# Sequence changes in a nanobody against a Microbacterium RidA family protein

The target was a RidA family protein from Microbacterium.

Target sequence: MDIDIIAPDHESPEEGSFSPAMRAGGWVFTSGQVGERTNGTVPESFPDEVELALDNLESVLAAAGSDLAHVMRIEVILADMSDFAAMNEVYRKRMSAPRPARYTHGSALAPGYRVEFVATAVVVD

Starting nanobody (VHH), numbered sequentially along the chain: EVQLVESGGGLVQTGDSLRLSCAASGSTVSGYNMAWFRQAPGKQRELVARVSKLGDTDYADFAKVRFTISRDTAKQTVYLQMSSLRPEDTAVYYCAVYNRDEGYWGQGTQVTVSS

Predicted complex (target, then binder):
Amino acid sequence: MDIDIIAPDHESPEEGSFSPAMRAGGWVFTSGQVGERTNGTVPESFPDEVELALDNLESVLAAAGSDLAHVMRIEVILADMSDFAAMNEVYRKRMSAPRPARYTHGSALAPGYRVEFVATAVVVD
Amino acid sequence: EVQLVESGGGLVQTGDSLRLSCAASGSTVSGYNMAWFRQAPGKQRELVARVSKLGDTDYADFAKVRFTISRDTAKQTVYLQMSSLRPEDTAVYYCAVYNRDEGYWGQGTQVTVSS
């Protein structure tokens, strides 16, 4: 089984502690995706940060030959669980039914990030 | 490892200016984003401003007009220039240095703004 290291055009997989995604056997496993722009800034509003985090997830999935509709499992990490409803509002608009299996929990994130998504997906044929 | 030391805090009057500094040591931080956060008693720590590794900035709404963040890569230092200070700006100000892998916090510097 061939293992592919996946990165979108604006990321280098060799420069960090992790690959943006790994692909093998029709499966895609992403790293955690946060709402950071390529210039390193983060949207001021939390809903916009969620949108951007999903945009970044979508970009990594596309580089792997997948998309949001082929996500099987998604993990959501919130810096503050009081943001659950606001995250869920954006999430439900961006993720089409049927939606993936989901696990959501609160945990500390690196400074300046309020949401992180981790996905397991299948490649689109 | 990165160690962060904030300075420049103190007691000032409403309308005054202050400049906070945060010096990083231990490792080079040129590949990291740098930020200022603040925490008032009984409140959650909140972002004030950030400057990315590429030099781009963003600000919380309350800071957009009155505060300016900058960094000096050669000195491994981030600054927060605060103008038109108000009593609601009273807080411990923390510097942070981070990327997607890891993050470091300073011990904080107190800013107190009297009426």
């Amino acid at each position: 089984m061939d293992i592919d290291i996946i990165a979108p055009d604006h990321e280098s997989p060799e420069e960090g502690s992790f690959s943006p995604a790994m692909r093998a056997g029709g499966w895609v496993f992403t790293s955690g995706q946060v709402g950071e722009r390529t210039n390193g800034t983060v949207p001021e509003s939390f809903p916009d940060e969620v949108e951007l985090a999903l945009d970044n997830l979508e970009s990594v999935l596309a580089a792997a030959g997948s998309d949001l509709a082929h996500v099987m499992r998604i993990e959501v990490i919130l810096a503050d669980m009081s943001d659950f409803a606001a995250m869920n509002e954006v999430y439900r608009k961006r993720m089409s039914a049927p939606r993936p299996a989901r696990y959501t929990h609160g945990s500390a994130l690196a400074p300046g990030y309020r949401v992180e998504f981790v996905a397991t997906a299948v490649v689109v044929d | 490892e990165v160690q962060l030391v904030e300075s420049g805090g103190g007691l000032v009057q409403t309308g005054d200016s202050l400049r906070l500094s945060c010096a990083a040591s231990g490792s080079t931080v040129s590949g990291y984003n740098m930020a200022w956060f603040r925490q008032a008693p009984g409140k959650q720590r909140e972002l004030v401003a950030r400057v990315s590794k590429l030099g781009d900035t963003d600000y919380a709404d309350f800071a957009k007009v009155r505060f300016t963040i900058s960094r000096d890569t050669a000195k491994q230092t981030v600054y927060l220039q605060m103008s038109s200070l108000r009593p609601e700006d009273t807080a411990v100000y923390y510097c942070a240095v981070y990327n997607r892998d890891e993050g470091y916090w300073g011990q904080g510097t107190q800013v107190t703004v009297s009426s």

All structures and outcomes were computed rather than measured, with each change judged by its predicted effect on the interface.

## G103→N

The CDR3 change G103→N made predicted binding much weaker than in the starting design, which served as the baseline. The glycine had only grazed target P111, but with asparagine the nanobody could not be placed reliably. The position may lack room for a side chain or need glycine's backbone freedom.

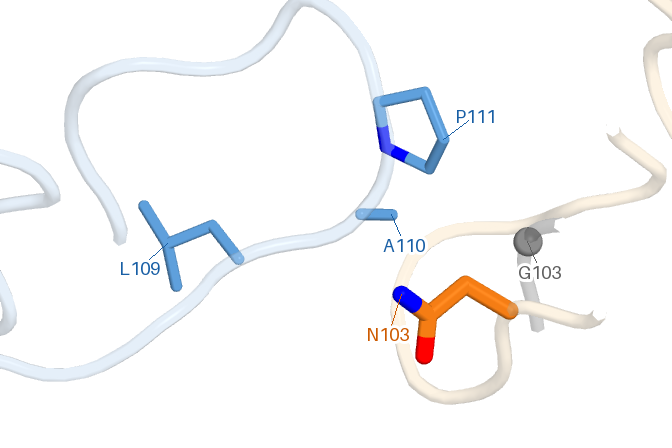
G103→N beside target L109, A110 and P111, with the old side chain gray, the new one orange and target residues blue. These views use one predicted model apiece and draw its polar contacts as dashes; the description keeps to bonds found in a majority of the models.

## N99→F and R100→G

With N99→F and R100→G in CDR3, the modelled interface deteriorated sharply. Binder N99 had merely brushed target A110 and Y113, whereas R100 had formed a salt bridge with target E11, packed against F18 and V34, and hydrogen-bonded to the G32 backbone. The candidate had no dependable pose. Removing the long side chain at 100 was a likely cause, although the two changes were not separated.

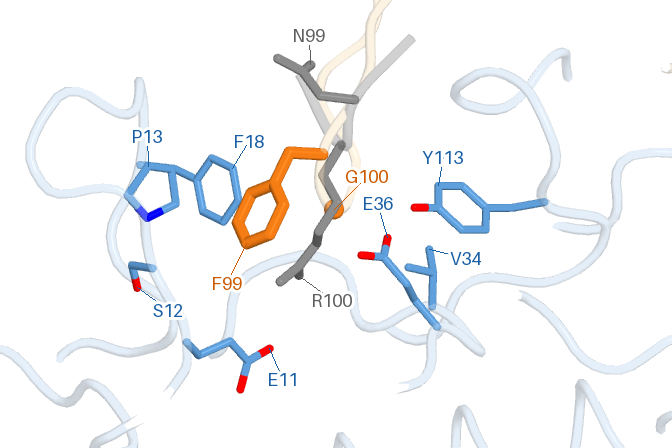
N99→F and R100→G with target E11, F18, V34 and Y113.

## S52→Y, D58→E and Y98→F

Combining S52→Y and D58→E in CDR2 with Y98→F in CDR3 gave far weaker predicted binding. In the baseline, S52 hydrogen-bonded to the backbone of target N39 and touched G40, while binder D58 lay against target T41 and bonded to the V42 backbone. Binder Y98 rested on target P111 and Y113. Larger side chains could have disrupted the backbone bonds, but the candidate's placement was too uncertain to tell.

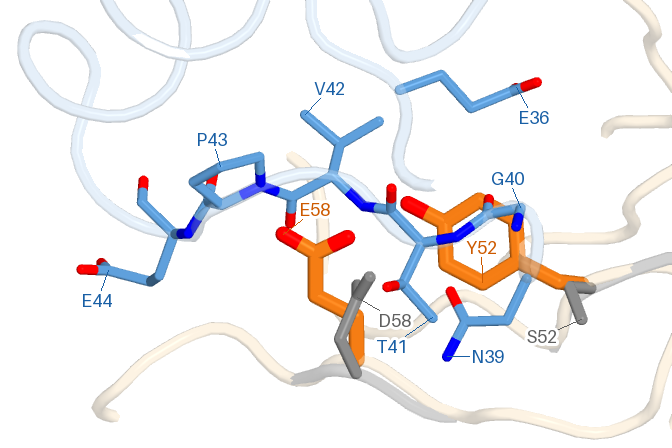
S52→Y and D58→E laid onto the baseline pose, near target N39, G40, T41 and V42.

## D56→S, A96→R and Y98→S

Predicted binding fell steeply with D56→S in CDR2 and A96→R and Y98→S in CDR3. Binder D56 had contacted target N39, and binder A96 and Y98 had both lain against target P111. No convincing complex emerged. Arginine may have crowded the proline, and serine offered it no aromatic surface, but neither effect was isolated.

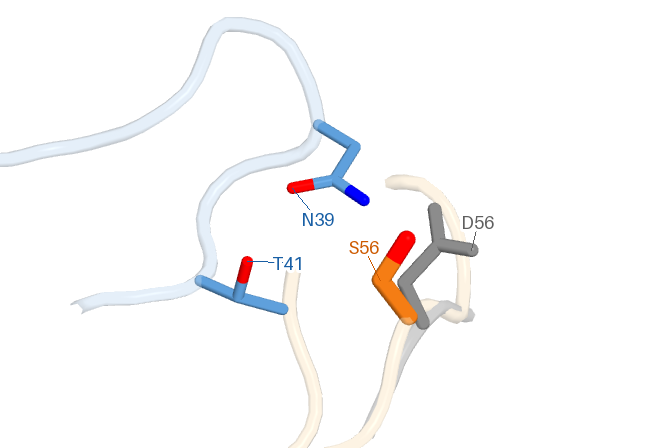
D56→S superimposed on the baseline pose, with target N39 and T41.

## Y98→F and D101→Y

The CDR3 pair Y98→F and D101→Y left the modelled interface much worse. Binder D101 had hydrogen-bonded to both the backbone and side chain of target S17 and packed against S17 and F18. The candidate put a bulky ring in place of that carboxylate and removed the hydroxyl at 98. Its orientation was unresolved, and either change could have been responsible.

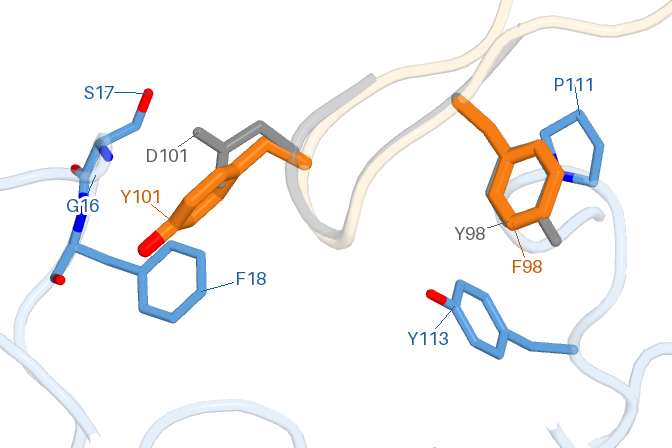
Y98→F and D101→Y laid onto the baseline pose, with target S17, F18, P111 and Y113.

## N33→L

On its own, N33→L in CDR1 greatly weakened predicted binding. The asparagine had hydrogen-bonded to target E36, and the leucine candidate found no reliable position. Leucine is similar in size but its side chain cannot donate a hydrogen bond, which suggested that this carboxylate needed a polar partner.

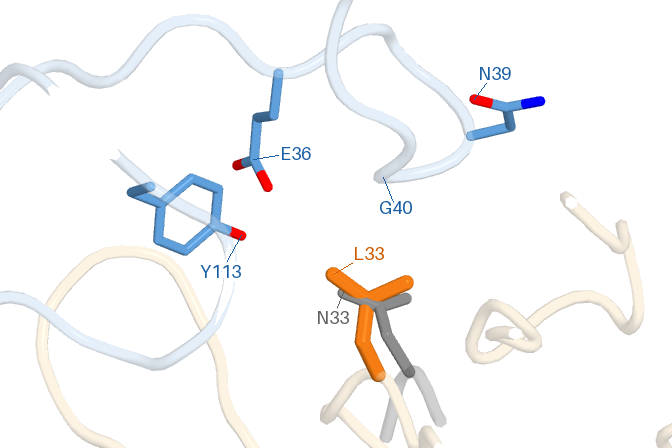
N33→L beside target E36, N39, G40 and Y113.

## N33→G and R50→Q

The modelled interface deteriorated severely when N33→G was paired with R50→Q in CDR2. Glycine removed the side chain that had bonded to target E36, and glutamine shortened and neutralized the one that had leaned on target V42. Either loss might explain why no credible complex was predicted.

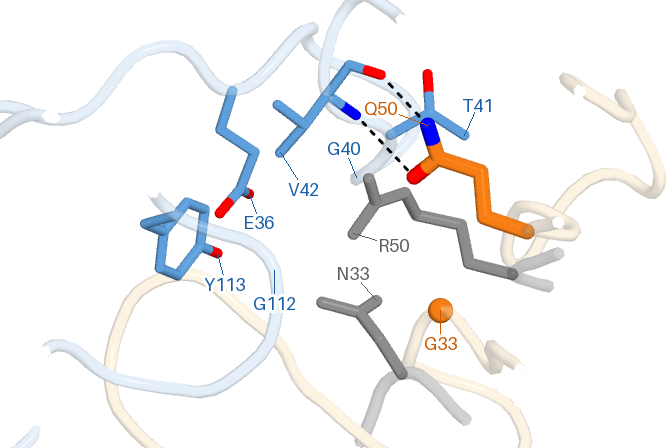
N33→G and R50→Q with target E36, V42, G112 and Y113.

## A96→S and N99→A

A candidate carrying A96→S and N99→A in CDR3 had weaker predicted binding. Like the residues they replaced, S96 sat against target P111 and A99 skimmed target A110 and Y113. Nearby, binder D101 lost its hydrogen bond to the side chain of target S17. A hydroxyl may suit the nonpolar proline ring poorly, but these small differences did not clearly explain the decline.

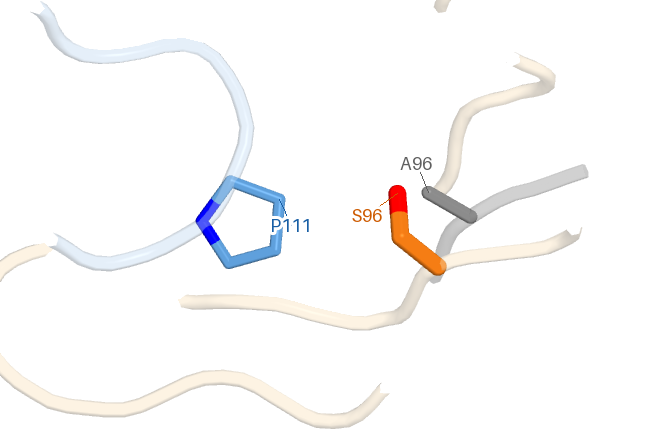
A96→S next to target P111.

## Y59→F, Y98→D and D101→T

Together, Y59→F in CDR2 and Y98→D and D101→T in CDR3 made predicted binding far weaker. Binder Y59 had made only glancing contact with target E44, so the other changes seemed likelier causes. Aspartate introduced a charge where a ring had met target P111 and Y113, and threonine removed the carboxylate facing target S17. There was no trustworthy pose to confirm this.

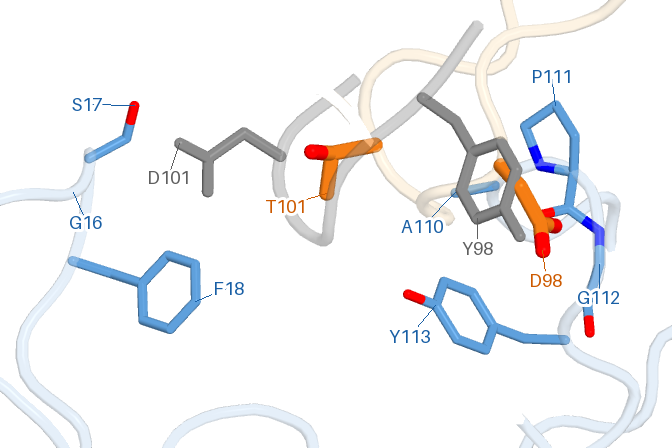
Y98→D and D101→T overlaid on the baseline pose, near target S17, F18, P111 and Y113.

## D56→E, D58→V and D101→Y

Replacing three aspartates through D56→E, D58→V and D101→Y caused a large deterioration of the modelled interface. The first two had lined the target loop from N39 to V42, and the third had engaged target S17 and F18. With both patches altered and the new arrangement uncertain, the loss could not be assigned to one change.

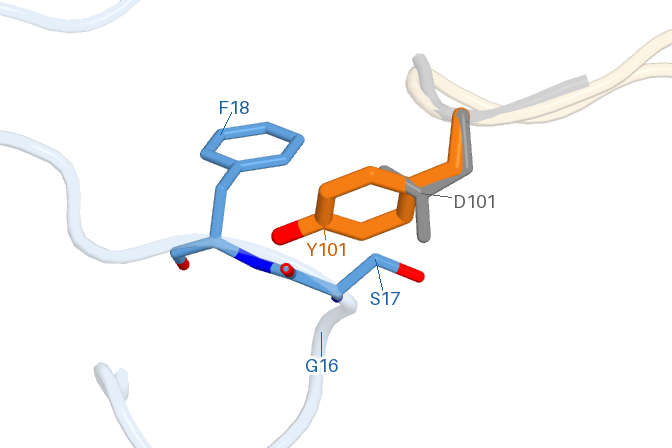
D101→Y laid onto the baseline pose, with target G16, S17 and F18.

## D58→E

Predicted binding was much weaker with D58→E alone. Glutamate kept the charge and added just one methylene, yet the nanobody no longer had a well-defined position. The packing against target T41 and the bond to the V42 backbone probably depended on aspartate's shorter reach. This change could also have been enough to account for the earlier result with S52→Y and Y98→F.

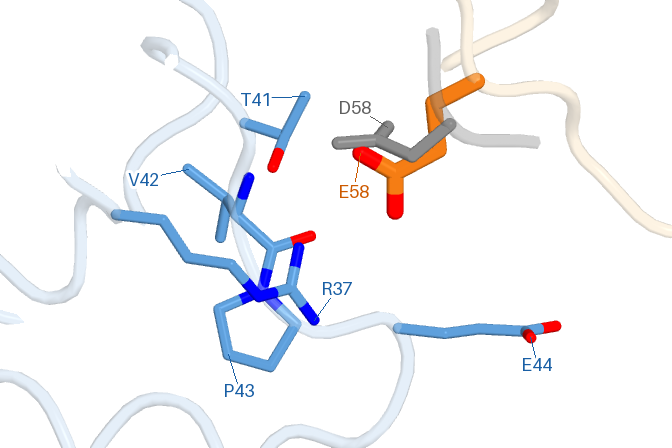
D58→E beside target T41, V42, P43 and E44.

## D56→Y

The single CDR2 change D56→Y strengthened predicted binding, and this candidate became the baseline. Both the old and new side chains packed against target N39. The gain therefore seemed to come from a better fit to the same partner, perhaps because a flat ring offers an amide more surface than a small carboxylate does.

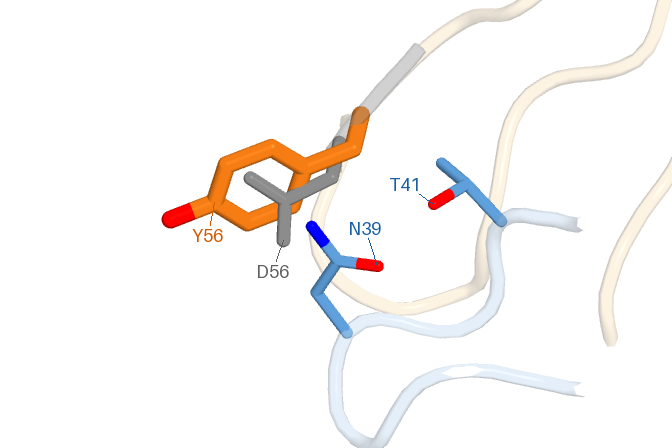
D56→Y with target N39 and T41.

## L54→N, Y56→L and Y98→L

Against the new baseline, L54→N, Y56→L and Y98→L made the modelled interface far worse. CDR2 residues L54 and Y56 had both contacted target N39, and binder Y98 had covered target P111 and Y113. The candidate could not be positioned with confidence. Losing aromatic surface at both patches was a plausible reason, though the change at 54 may have contributed.

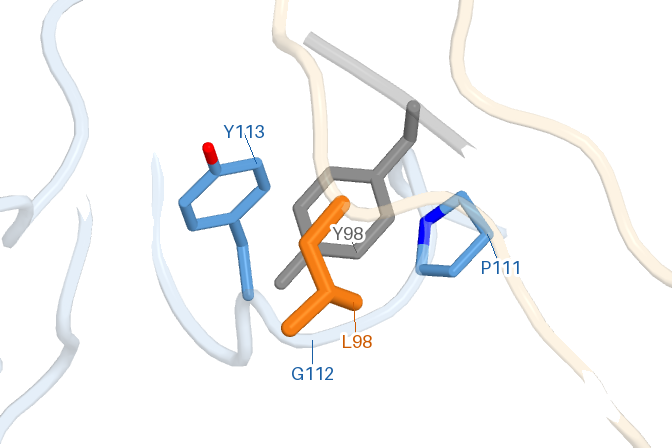
Y98→L near target P111, G112 and Y113.

## R100→K

R100→K in CDR3 left predicted binding essentially unchanged and was not carried forward. Lysine kept the packing against target V34 but lost the E11 salt bridge, the F18 contact and the bond to the G32 backbone. Those interactions apparently mattered less than the structure implied, and a long, positively charged side chain reaching target V34 may have sufficed.

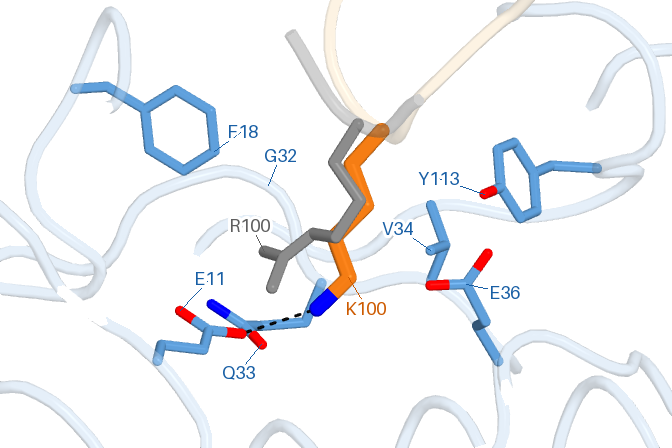
R100→K among target E11, F18, G32 and V34.

## N99→R, R100→Y and G103→L

A steep drop in predicted binding followed the CDR3 changes N99→R, R100→Y and G103→L. A rigid ring replaced the flexible arginine that had reached target E11 and V34, and larger residues filled two positions of marginal contact near target A110, P111 and Y113. No reliable pose resulted. Given the outcome of G103→N, losing the glycine might alone have been enough.

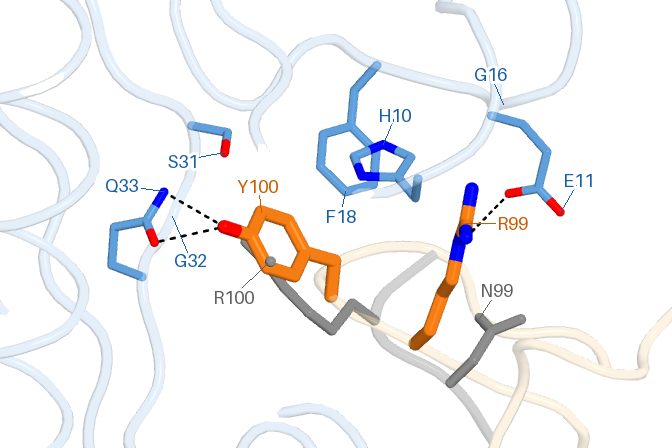
N99→R and R100→Y with target E11, F18, G32 and Q33.

## D58→L and Y98→F

The modelled interface deteriorated greatly with D58→L and Y98→F. Leucine's side chain could not reproduce aspartate's hydrogen bond to the backbone of target V42, while phenylalanine retained the ring that had met target P111 and Y113. The binding geometry was unresolved. Position 58 had already proved sensitive, so the importance of the hydroxyl at 98 remained unknown.

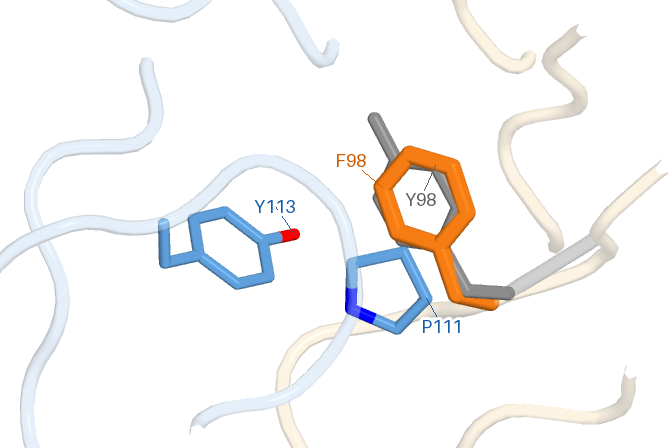
Y98→F beside target P111 and Y113.

## L54→S and D101→Y

Pairing L54→S with D101→Y produced much weaker predicted binding. In the baseline, L54 touched target N39, and binder D101 bonded to the backbone of target S17 while contacting F18. Like the other candidates with tyrosine at 101, this one lacked a dependable pose. The ring may have fitted poorly there, although it was never tested alone.

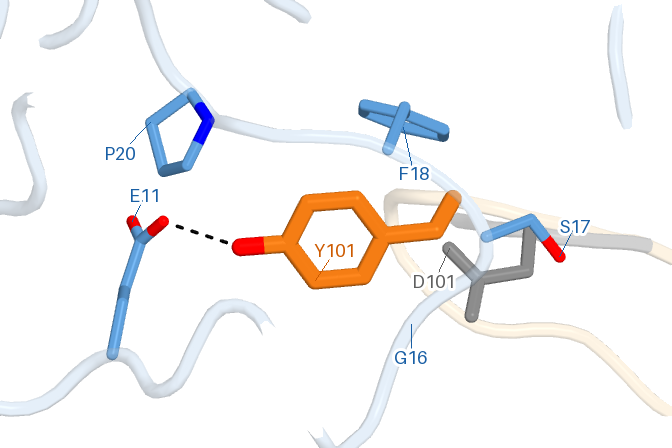
D101→Y near target G16, S17, F18 and P20.

## L54→Q, Y56→F and D101→E

With L54→Q, Y56→F and D101→E, the modelled interface improved, and all three entered the baseline. Binder Q54 kept the contact with target N39 and added a hydrogen bond to the T38 backbone. Binder F56 still lay against target N39, suggesting that the tyrosine hydroxyl was dispensable. Binder E101 stayed against target F18 but gave up the contacts with S17. The new bond from glutamine was a plausible source of the gain, but the individual contributions were not separated.

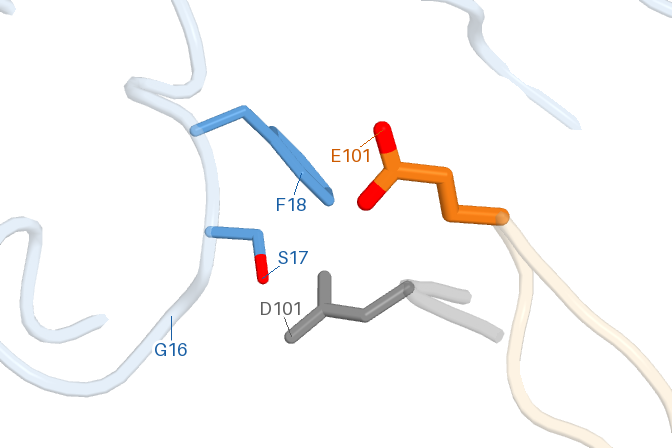
D101→E with target G16, S17 and F18.

## N33→H and S52→T

Predicted binding became stronger with N33→H in CDR1 and S52→T in CDR2, and both were kept. Histidine preserved the hydrogen bond to target E36, which leucine and glycine side chains could not offer. Threonine retained serine's bond to the backbone of target N39 and extended its packing from G40 to N39 and T41, presumably through the added methyl group. Elsewhere, binder Y98 gained contact with target G112, and binder D61 lost a backbone hydrogen bond with target E44. Closer packing around preserved polar contacts may explain the gain, though neither change was tested alone.

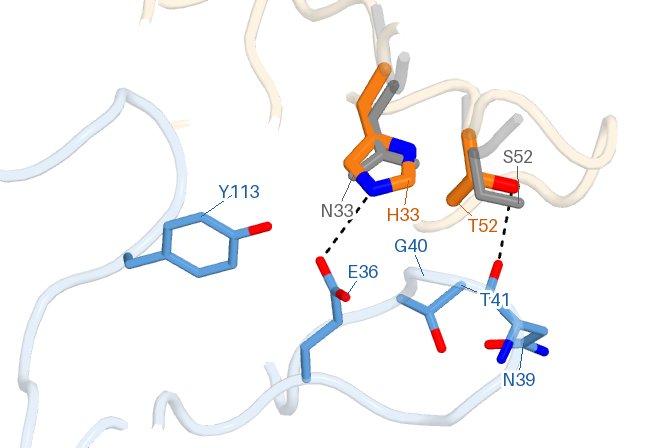
N33→H and S52→T beside target E36, N39, G40 and T41.

## The resulting design

The best design carried N33→H, S52→T, L54→Q, D56→F (by way of tyrosine) and D101→E. Its predicted binding was far stronger than that of the starting nanobody, and its interface was modelled with confidence. In this complex, binder E101 hydrogen-bonded to target S17 instead of packing against F18, so its exact role varied between models.

Final sequence: EVQLVESGGGLVQTGDSLRLSCAASGSTVSGYHMAWFRQAPGKQRELVARVTKQGFTDYADFAKVRFTISRDTAKQTVYLQMSSLRPEDTAVYYCAVYNREEGYWGQGTQVTVSS

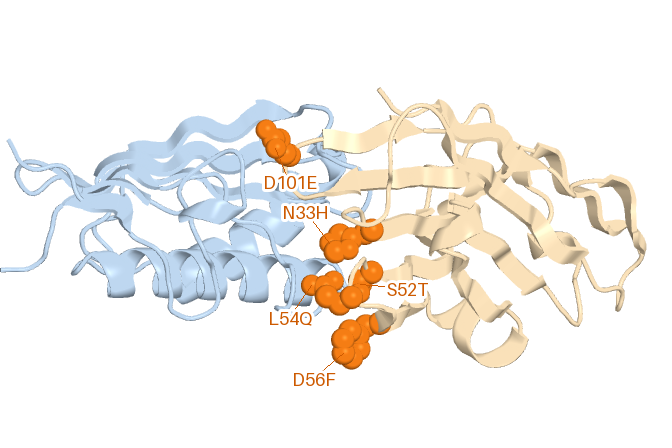
The final complex, with the target pale blue, the binder pale orange and side chains that differ from the start as orange spheres.

## What the predictions favored

Along the target loop from E36 to V42, the predictions favored precisely placed hydrogen bonds with close packing around them. Suitable binder residues were a donor such as histidine or asparagine at 33 for target E36, threonine or serine at 52 for the backbone of target N39, and aspartate at 58 for the backbone of target V42. Glutamine at 54 reached the backbone of target T38, and binder R50 contacted target V42 and G112. An aromatic residue at 56, against target N39, was the only gain traced to a single change.

Around target P111 to Y113, the favored designs kept a largely nonpolar surface made of binder A96, Y98 and framework residues F37 and W105, with glycine at 103. They also had arginine or lysine at 100 against target V34, and an acidic residue at 101 near target S17 and F18. Binder Q44 hydrogen-bonded to target D80, but the framework contacts were never varied.

The clearest changes to avoid were N33→L, D58→E and G103→N, each of which alone greatly weakened predicted binding. Replacing Y98, putting tyrosine at 101, or putting glycine or tyrosine at 100 also always accompanied large predicted losses, but that evidence came only from combined changes.